Engineer: How does a nanobody grip a helical surface where exposed hydrophobic side chains lie among charged ones? That is the problem at this site on an AraC-like ligand binding domain-containing protein from Acinetobacter.

The target is: MQESANYLHFKELGGLELLKAQFQRKQFSKHAHEGYCIGVIEDGAQSFYRSGKLHIAPKGDIILVNADEIHTGSSAVETGWKYRAIYPTPEMILDLSRDFFTTKNAVPWFSDAVIHDLGLARQLVFLFDLFEQGEDTLLKESLYLTTLARLIYCYGRAKLSPINTPEMRKKLN

The starting nanobody is: EVQLVESGGGLVQAGESLRLSCAASGSVEGVWFMGWYRQPPGKQREGVAAIFFTSRTKYAESVKGRFAISKANAKNTVYLQMNSLRPEDTAVYYCKVLEWYTEYWGQGTQVTVSS

Folding the sequences together gives this model.
């Protein structure tokens, strides 16, 4: 199995990144990144630590890592894993998060690291396909925002955003 | 199955207004996206405006400030108010809806803007 990773960058979506990757023996030590990771396992199974626990995501499951959250990544099976994921930053989703939380500068925190939700997983796969192949910008933007809203509504909890710093409060006032 | 009925097209002079409507019927409970697209003569179809989620809207840059999309929830009807029309707005206008993952298109309505 050949390992690969391909990143796509979408200026029309505020610089959103999409990863399309497959790995077998690759291991990711503890790390964090600015954006959330919202992904779907499309083949194989992934193992990862998040929030002090080991999680296993088989094919068809959604993986979630919070912004700036320390996590790992490795294969849960000998054949590896294949997935696609997007990395929205807290800033990218802040306005949308205001629809769901009473604290104005709150962003979502996803307590579940692996969720089994076939409908939402299909919606994410459709979204990823639109990002890679679709030319319909209105539909891409609409589905992206709708999918984030559904994820936040169903699985998100309020968390104080890093954007809620003293510097950021001055800008928002 | 979703059925779409488009209306409101016609011939107008530059600077005038038209209002298009698209009524969706049938299995409409899963409809989450309604949009207007247009195909100018000799060109590919392009997006114009969409309304999705609860009431969020998006517009193509070429029509911002001139066109407005709105929805009548009780009728599952979307409207496109087209103001300050220009000859380059001449096209067949199509309604598109998504019921879950399935796309439905109207048959189109002609808009012709003469100078």
């Amino acid at each position: 199995m050949q390992e690969s990773a391909n990143y796509l960058h979408f200026k029309e979506l505020g610089g959103l990144e999409l990863l399309k990757a497959q790995f077998q023996r690759k291991q990711f030590s503890k790390h964090a990144h600015e954006g959330y990771c919202i992904g779907v396992i499309e083949d194989g199974a992934q193992s990862f630590y998040r929030s002090g626990k080991l999680h296993i995501a088989p094919k068809g499951d959604i993986i979630l890592v919070n912004a700036d959250e320390i996590h790992t990544g490795s294969s849960a099976v000998e054949t590896g894993w294949k997935y696609r994921a997007i990395y929205p930053t807290p800033e990218m989703i802040l306005d949308l998060s205001r629809d769901f939380f009473t604290t104005k500068n709150a962003v979502p925190w996803f307590s579940d690291a692996v969720i089994h939700d076939l409908g939402l997983a299909r919606q994410l796969v459709f979204l990823f396909d639109l990002f890679e192949q679709g030319e319909d910008t209105l539909l891409k933007e609409s589905l992206y925002l709708t999918t984030l809203a559904r994820l936040i509504y169903c699985y998100g909890r309020a968390k104080l955003s890093p954007i809620n710093t003293p510097e950021m409060r001055k800008k928002l006032n | 199955e979703v059925q779409l009925v488009e209306s409101g097209g016609g011939l107008v002079q530059a600077g005038e207004s038209l209002r298009l409507s698209c009524a969706a019927s049938g299995s409409v409970e899963g409809v989450w996206f309604m949009g207007w697209y247009r195909q100018p003569p000799g060109k590919q179809r392009e997006g114009v405006a969409a309304i999705f989620f609860t009431s969020r809207t998006k517009y193509a840059e070429s029509v911002k400030g001139r066109f407005a999309i709105s929805k009548a929830n009780a009728k599952n009807t979307v409207y496109l108010q087209m103001n300050s029309l220009r000859p380059e707005d001449t096209a067949v206008y199509y309604c598109k809806v998504l019921e879950w993952y399935t796309e439905y298109w109207g048959q189109g309505t002609q808009v012709t803007v003469s100078s």

Analyst: It has to cover the greasy patches without stranding the charges. All structures and binding effects here are computed, not measured. Mutations are always in the nanobody, and numbering runs sequentially along each chain, not by an antibody scheme.

Engineer: Is W32→Y, in CDR1, predicted to gain or lose affinity against the starting design?

Analyst: It is predicted to lose a great deal. The tryptophan lies against target L139, S142, L143 and T146, while the tyrosine variant has no reliable pose, so contacts cannot explain the loss. The starting sequence remains the working design.

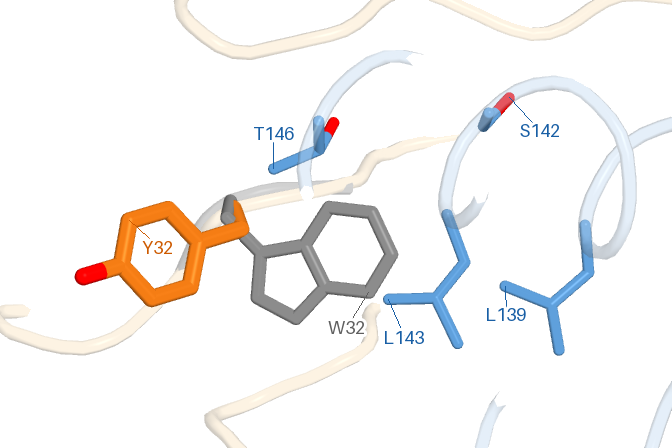
W32→Y, laid onto the earlier pose beside target L139, S142, L143 and T146, with the old side chain gray, the new orange and the target blue. Only one of the repeated predictions is pictured each time, with dashes for its possible hydrogen bonds; the text counts only contacts that most of the models share.

Engineer: Would K58→L, in CDR2, be expected to raise or lower binding?

Analyst: It is expected to raise it. The lysine rests against target E141 without a salt bridge, and leucine keeps that contact while adding S142. The site may value packing more than charge, even beside an acid. L58 joins the working design.

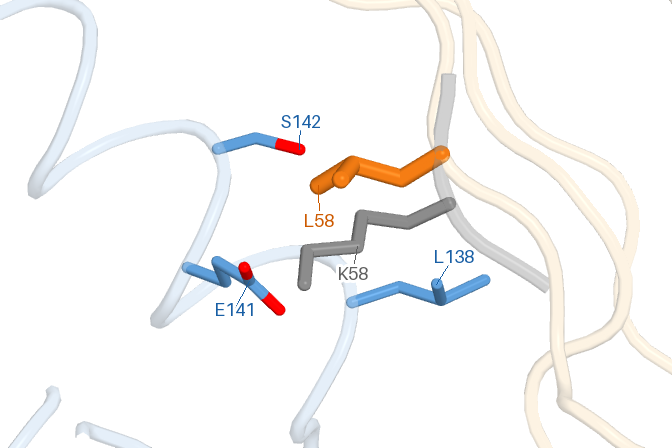
K58→L near target L138, E141 and S142.

Engineer: With A50→V in CDR2 and Y101→T in CDR3, does predicted binding drop?

Analyst: Yes, predicted binding drops sharply. Binder A50 sits against target L138, and Y101 covers target R122, Q123 and F126, hydrogen bonding to the Q123 backbone. The variant has no dependable pose. Valine might crowd its neighbour, or threonine might fall short, but the two cannot be separated. Neither is kept.

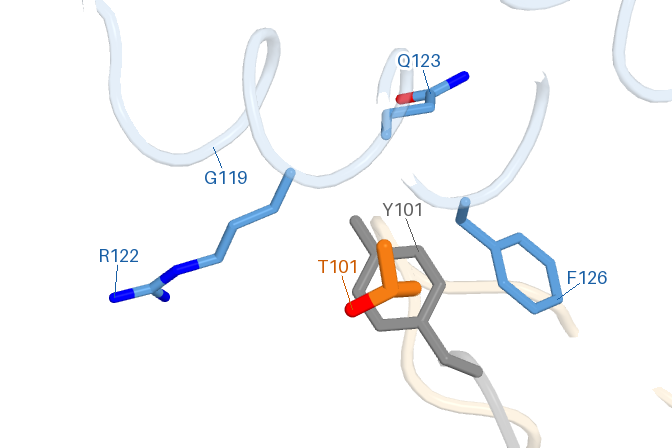
Y101→T near target R122, Q123 and F126.

Engineer: After F52→I in CDR2 and Y101→F, is the binder expected to attach better?

Analyst: Yes, it is predicted to. F101 covers the same three target residues as tyrosine, so the lost hydrogen bond appears dispensable. I52 retains target S142 but gives up L145, and binder L58 slips off S142. These contacts do not explain the gain, and neither mutation can be credited alone. Both carry forward.

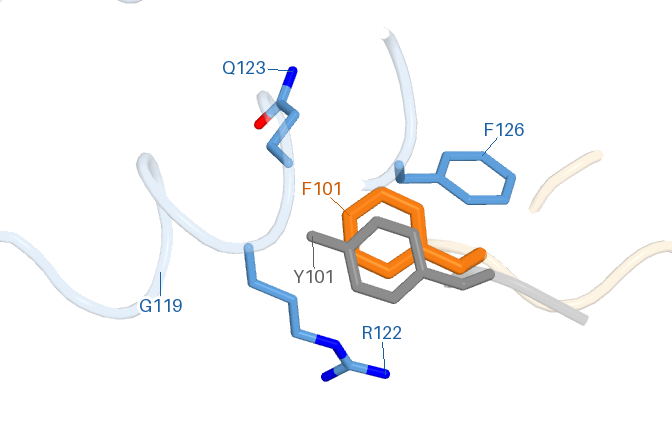
Y101→F near target R122, Q123 and F126.

Engineer: Is T54→L in CDR2, with E103→L in CDR3, modelled as a gain-of-affinity pair?

Analyst: Yes, modelled affinity improves. Binder T54 only grazes target A149, and E103 only grazes L139. The new leucines settle against target F100 and L139 respectively, plausibly burying more nonpolar surface, though their shares are unknown. Binder I52 also picks up L145, while W32 trades L139 and S142 for Q123. Both leucines enter the working design.

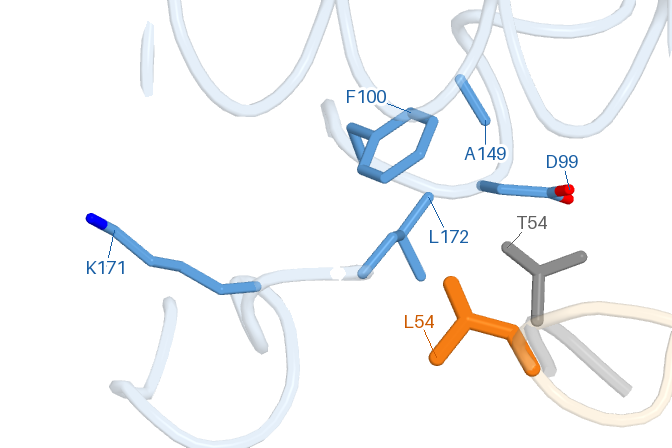
T54→L near target D99, F100 and A149.

Engineer: Does L58→H push computed affinity up or down?

Analyst: Far down, in the prediction. In the working design, L58 spans target E141, S142 and L145. Histidine hydrogen bonds to E141 and touches L138, but abandons S142 and L145. A rigid polar ring seems to fit worse than a flexible chain, despite the new bond. Leucine stays.

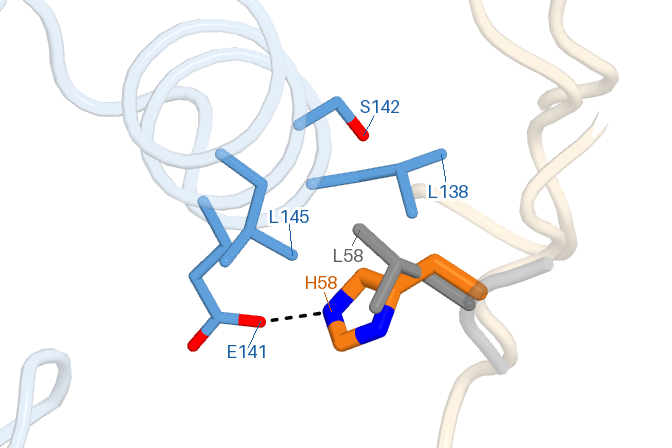
L58→H near target L138, E141, S142 and L145.

Engineer: Is W32→Q predicted to gain or lose affinity?

Analyst: Neither; computed affinity is about the same. Tryptophan now lies across target Q123, F126, L143 and T146, whereas glutamine makes a hydrogen bond to Q123. That bond may offset the lost packing. Tyrosine's poor result came in an earlier design, so no simple size rule follows. W32 is retained.

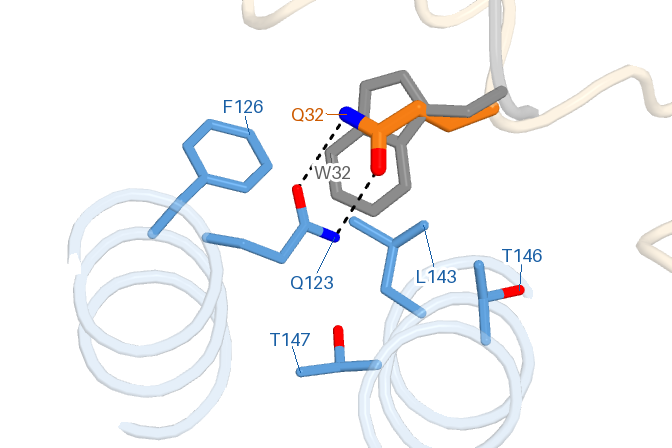
W32→Q near target Q123, F126, L143 and T146.

Engineer: Would F101→L be expected to raise or lower binding?

Analyst: Neither; predicted binding stays much the same. Leucine holds target R122 and F126 while losing Q123, and binder L58 and L98 shed some packing too. A sizeable nonpolar side chain apparently suffices, with or without a ring. The working design keeps F101.

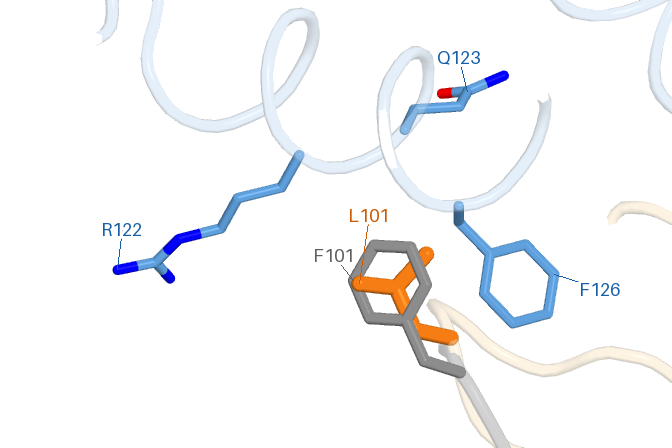
F101→L near target R122, Q123 and F126.

Engineer: With V28→M in CDR1 and E99→R in CDR3, does modelled binding drop?

Analyst: No, predicted binding holds steady. Neither position has a lasting target contact before or after, which probably explains why even a charge reversal is tolerated. Binder F33 picks up target L138 without evident benefit. Neither mutation is adopted.

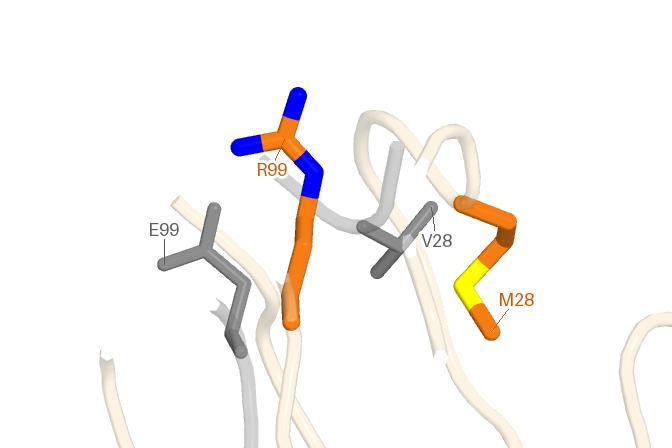
V28→M and E99→R, with no target residue close enough to be drawn.

Engineer: After F101→N, is the binder expected to attach better?

Analyst: No, it is predicted to attach less well. Phenylalanine covers target R122, Q123 and F126, but asparagine merely brushes R122, and binder W32, L58 and L98 each lose a contact. Since the similarly sized leucine is tolerated, polarity is the likely problem. F101 stays.

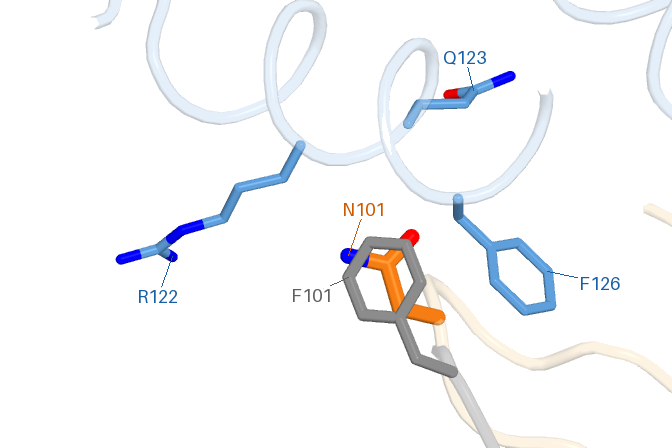
F101→N near target R122, Q123 and F126.

Engineer: Is L54→F predicted to be a gain-of-affinity mutation?

Analyst: No, modelled affinity is essentially unchanged. Phenylalanine keeps leucine's contact with target F100 and adds D99. Leucine may already cover the useful nonpolar surface, and a ring has little to offer a carboxylate. L54 remains.

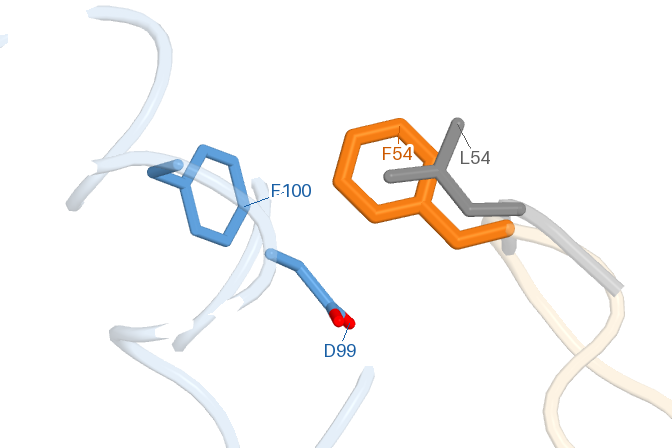
L54→F near target D99 and F100.

Engineer: Do A50→G and F101→G together push computed affinity up or down?

Analyst: Down, by prediction. Binder position 50 goes from resting on target L138 to skimming it and S142. Position 101 lets go of target R122 and Q123 and scarcely reaches F126. Glycine removes packing surface and loosens the backbone, and either mutation could be responsible. The working design is unchanged.

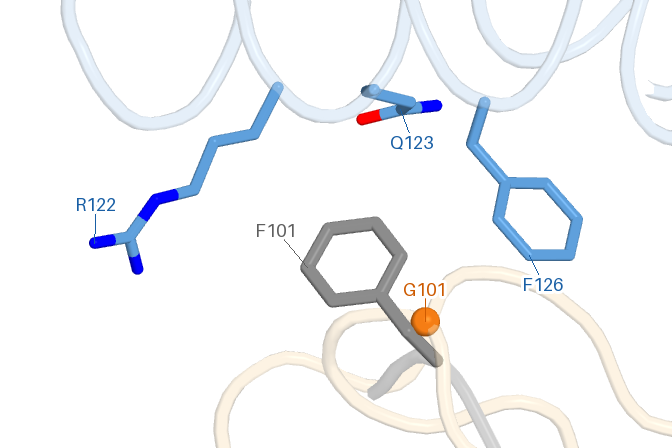
F101→G near target R122, Q123 and F126.

Engineer: Does L58→W gain or lose modelled affinity?

Analyst: It is predicted to lose heavily. Tryptophan exchanges target E141, S142 and L145 for L138 alone. The pose shifts, and binder R56 loses its salt bridge to target D95. Together with histidine, this suggests that rings fit poorly here, even hydrophobic ones. L58 is kept.

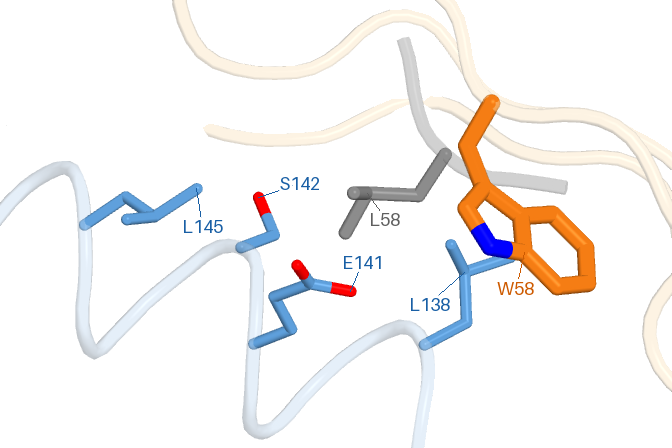
L58→W near target L138, E141, S142 and L145.

Engineer: Would F33→L in CDR1, together with L54→F, be expected to raise or lower binding?

Analyst: The pair is expected to lower it greatly. F54 again meets target D99 and F100, and it is neutral alone, which points to F33→L. Leucine keeps target S142 but loses L139, while binder W32 leaves Q123, L143 and T146 for A149, R150 and Y153. The ring at 33 may help seat CDR1. Neither mutation carries forward.

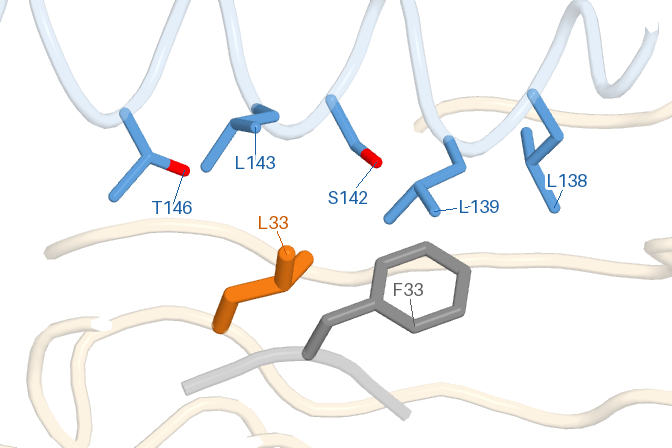
F33→L near target L138, L139, S142, L143 and T146.

Engineer: With F33→R and, in CDR2, R56→T, does predicted binding drop?

Analyst: Yes, computed binding falls steeply. R33 loses target L139 and only skims S142, L143 and T146. Binder R56 forms salt bridges with target D95 and D99 and leans on L96, all of which threonine hardly reaches. The pose moves, and binder W32 is displaced again. Placing a charge by a greasy patch and removing one from an acidic patch could both hurt, and their effects are not separable. Both are dropped.

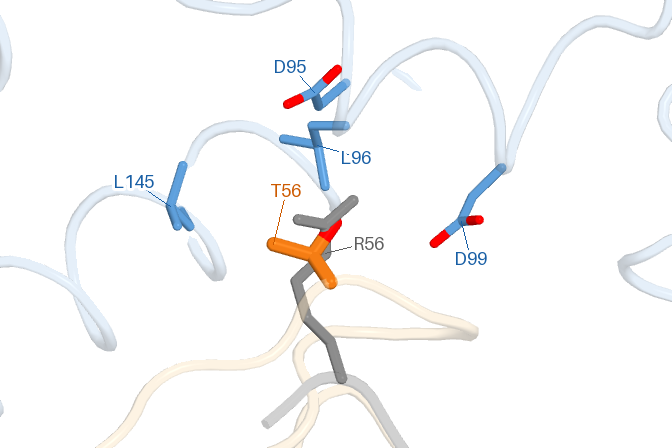
R56→T near target D95, L96, D99 and L145.

Engineer: Which design comes out best overall?

Analyst: The one carrying F52→I, T54→L, K58→L, Y101→F and E103→L. It has a confidently modelled interface and is predicted to bind far better than the start.

Its sequence is: EVQLVESGGGLVQAGESLRLSCAASGSVEGVWFMGWYRQPPGKQREGVAAIIFLSRTLYAESVKGRFAISKANAKNTVYLQMNSLRPEDTAVYYCKVLEWFTLYWGQGTQVTVSS

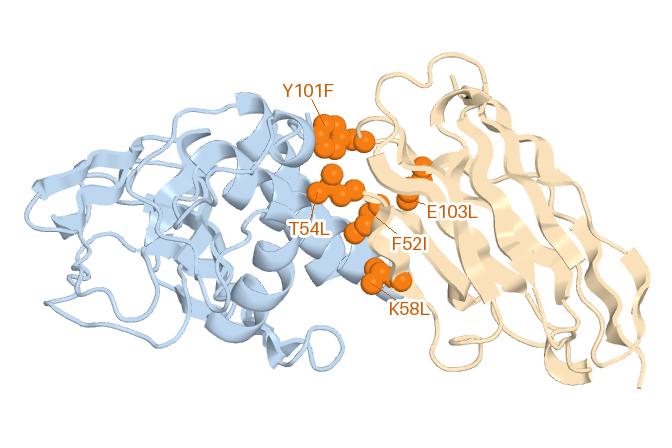
The final complex, with the target pale blue, the binder pale orange and the side chains that differ from the start as orange spheres.

Engineer: What does this target want from a binder?

Analyst: The predictions favor nonpolar cover for its helices, with charges paired alongside. On the binder, that means phenylalanine at 33 against target L139 and S142, leucine at 58 along E141, S142 and L145, and phenylalanine or leucine at 101 against R122 and F126. Leucine or phenylalanine at 54 suits target F100. I52 and L103 are favored only as members of pairs, and position 32 accepts tryptophan or glutamine.

Binder R56 pairs with target D95 and D99, though its worth is never isolated. Also present, but never varied, are binder K96 and Y37 at target D136, F53 against F100 and A149, and L98 against F126 and L143.

The predictions disfavor histidine or tryptophan at binder position 58, asparagine at 101, tyrosine at 32 in the starting design, and probably replacing F33. Changes to A50 are suspect but unresolved. Here an extra hydrogen bond or a larger ring is no guarantee of better predicted binding, and fit appears to matter more.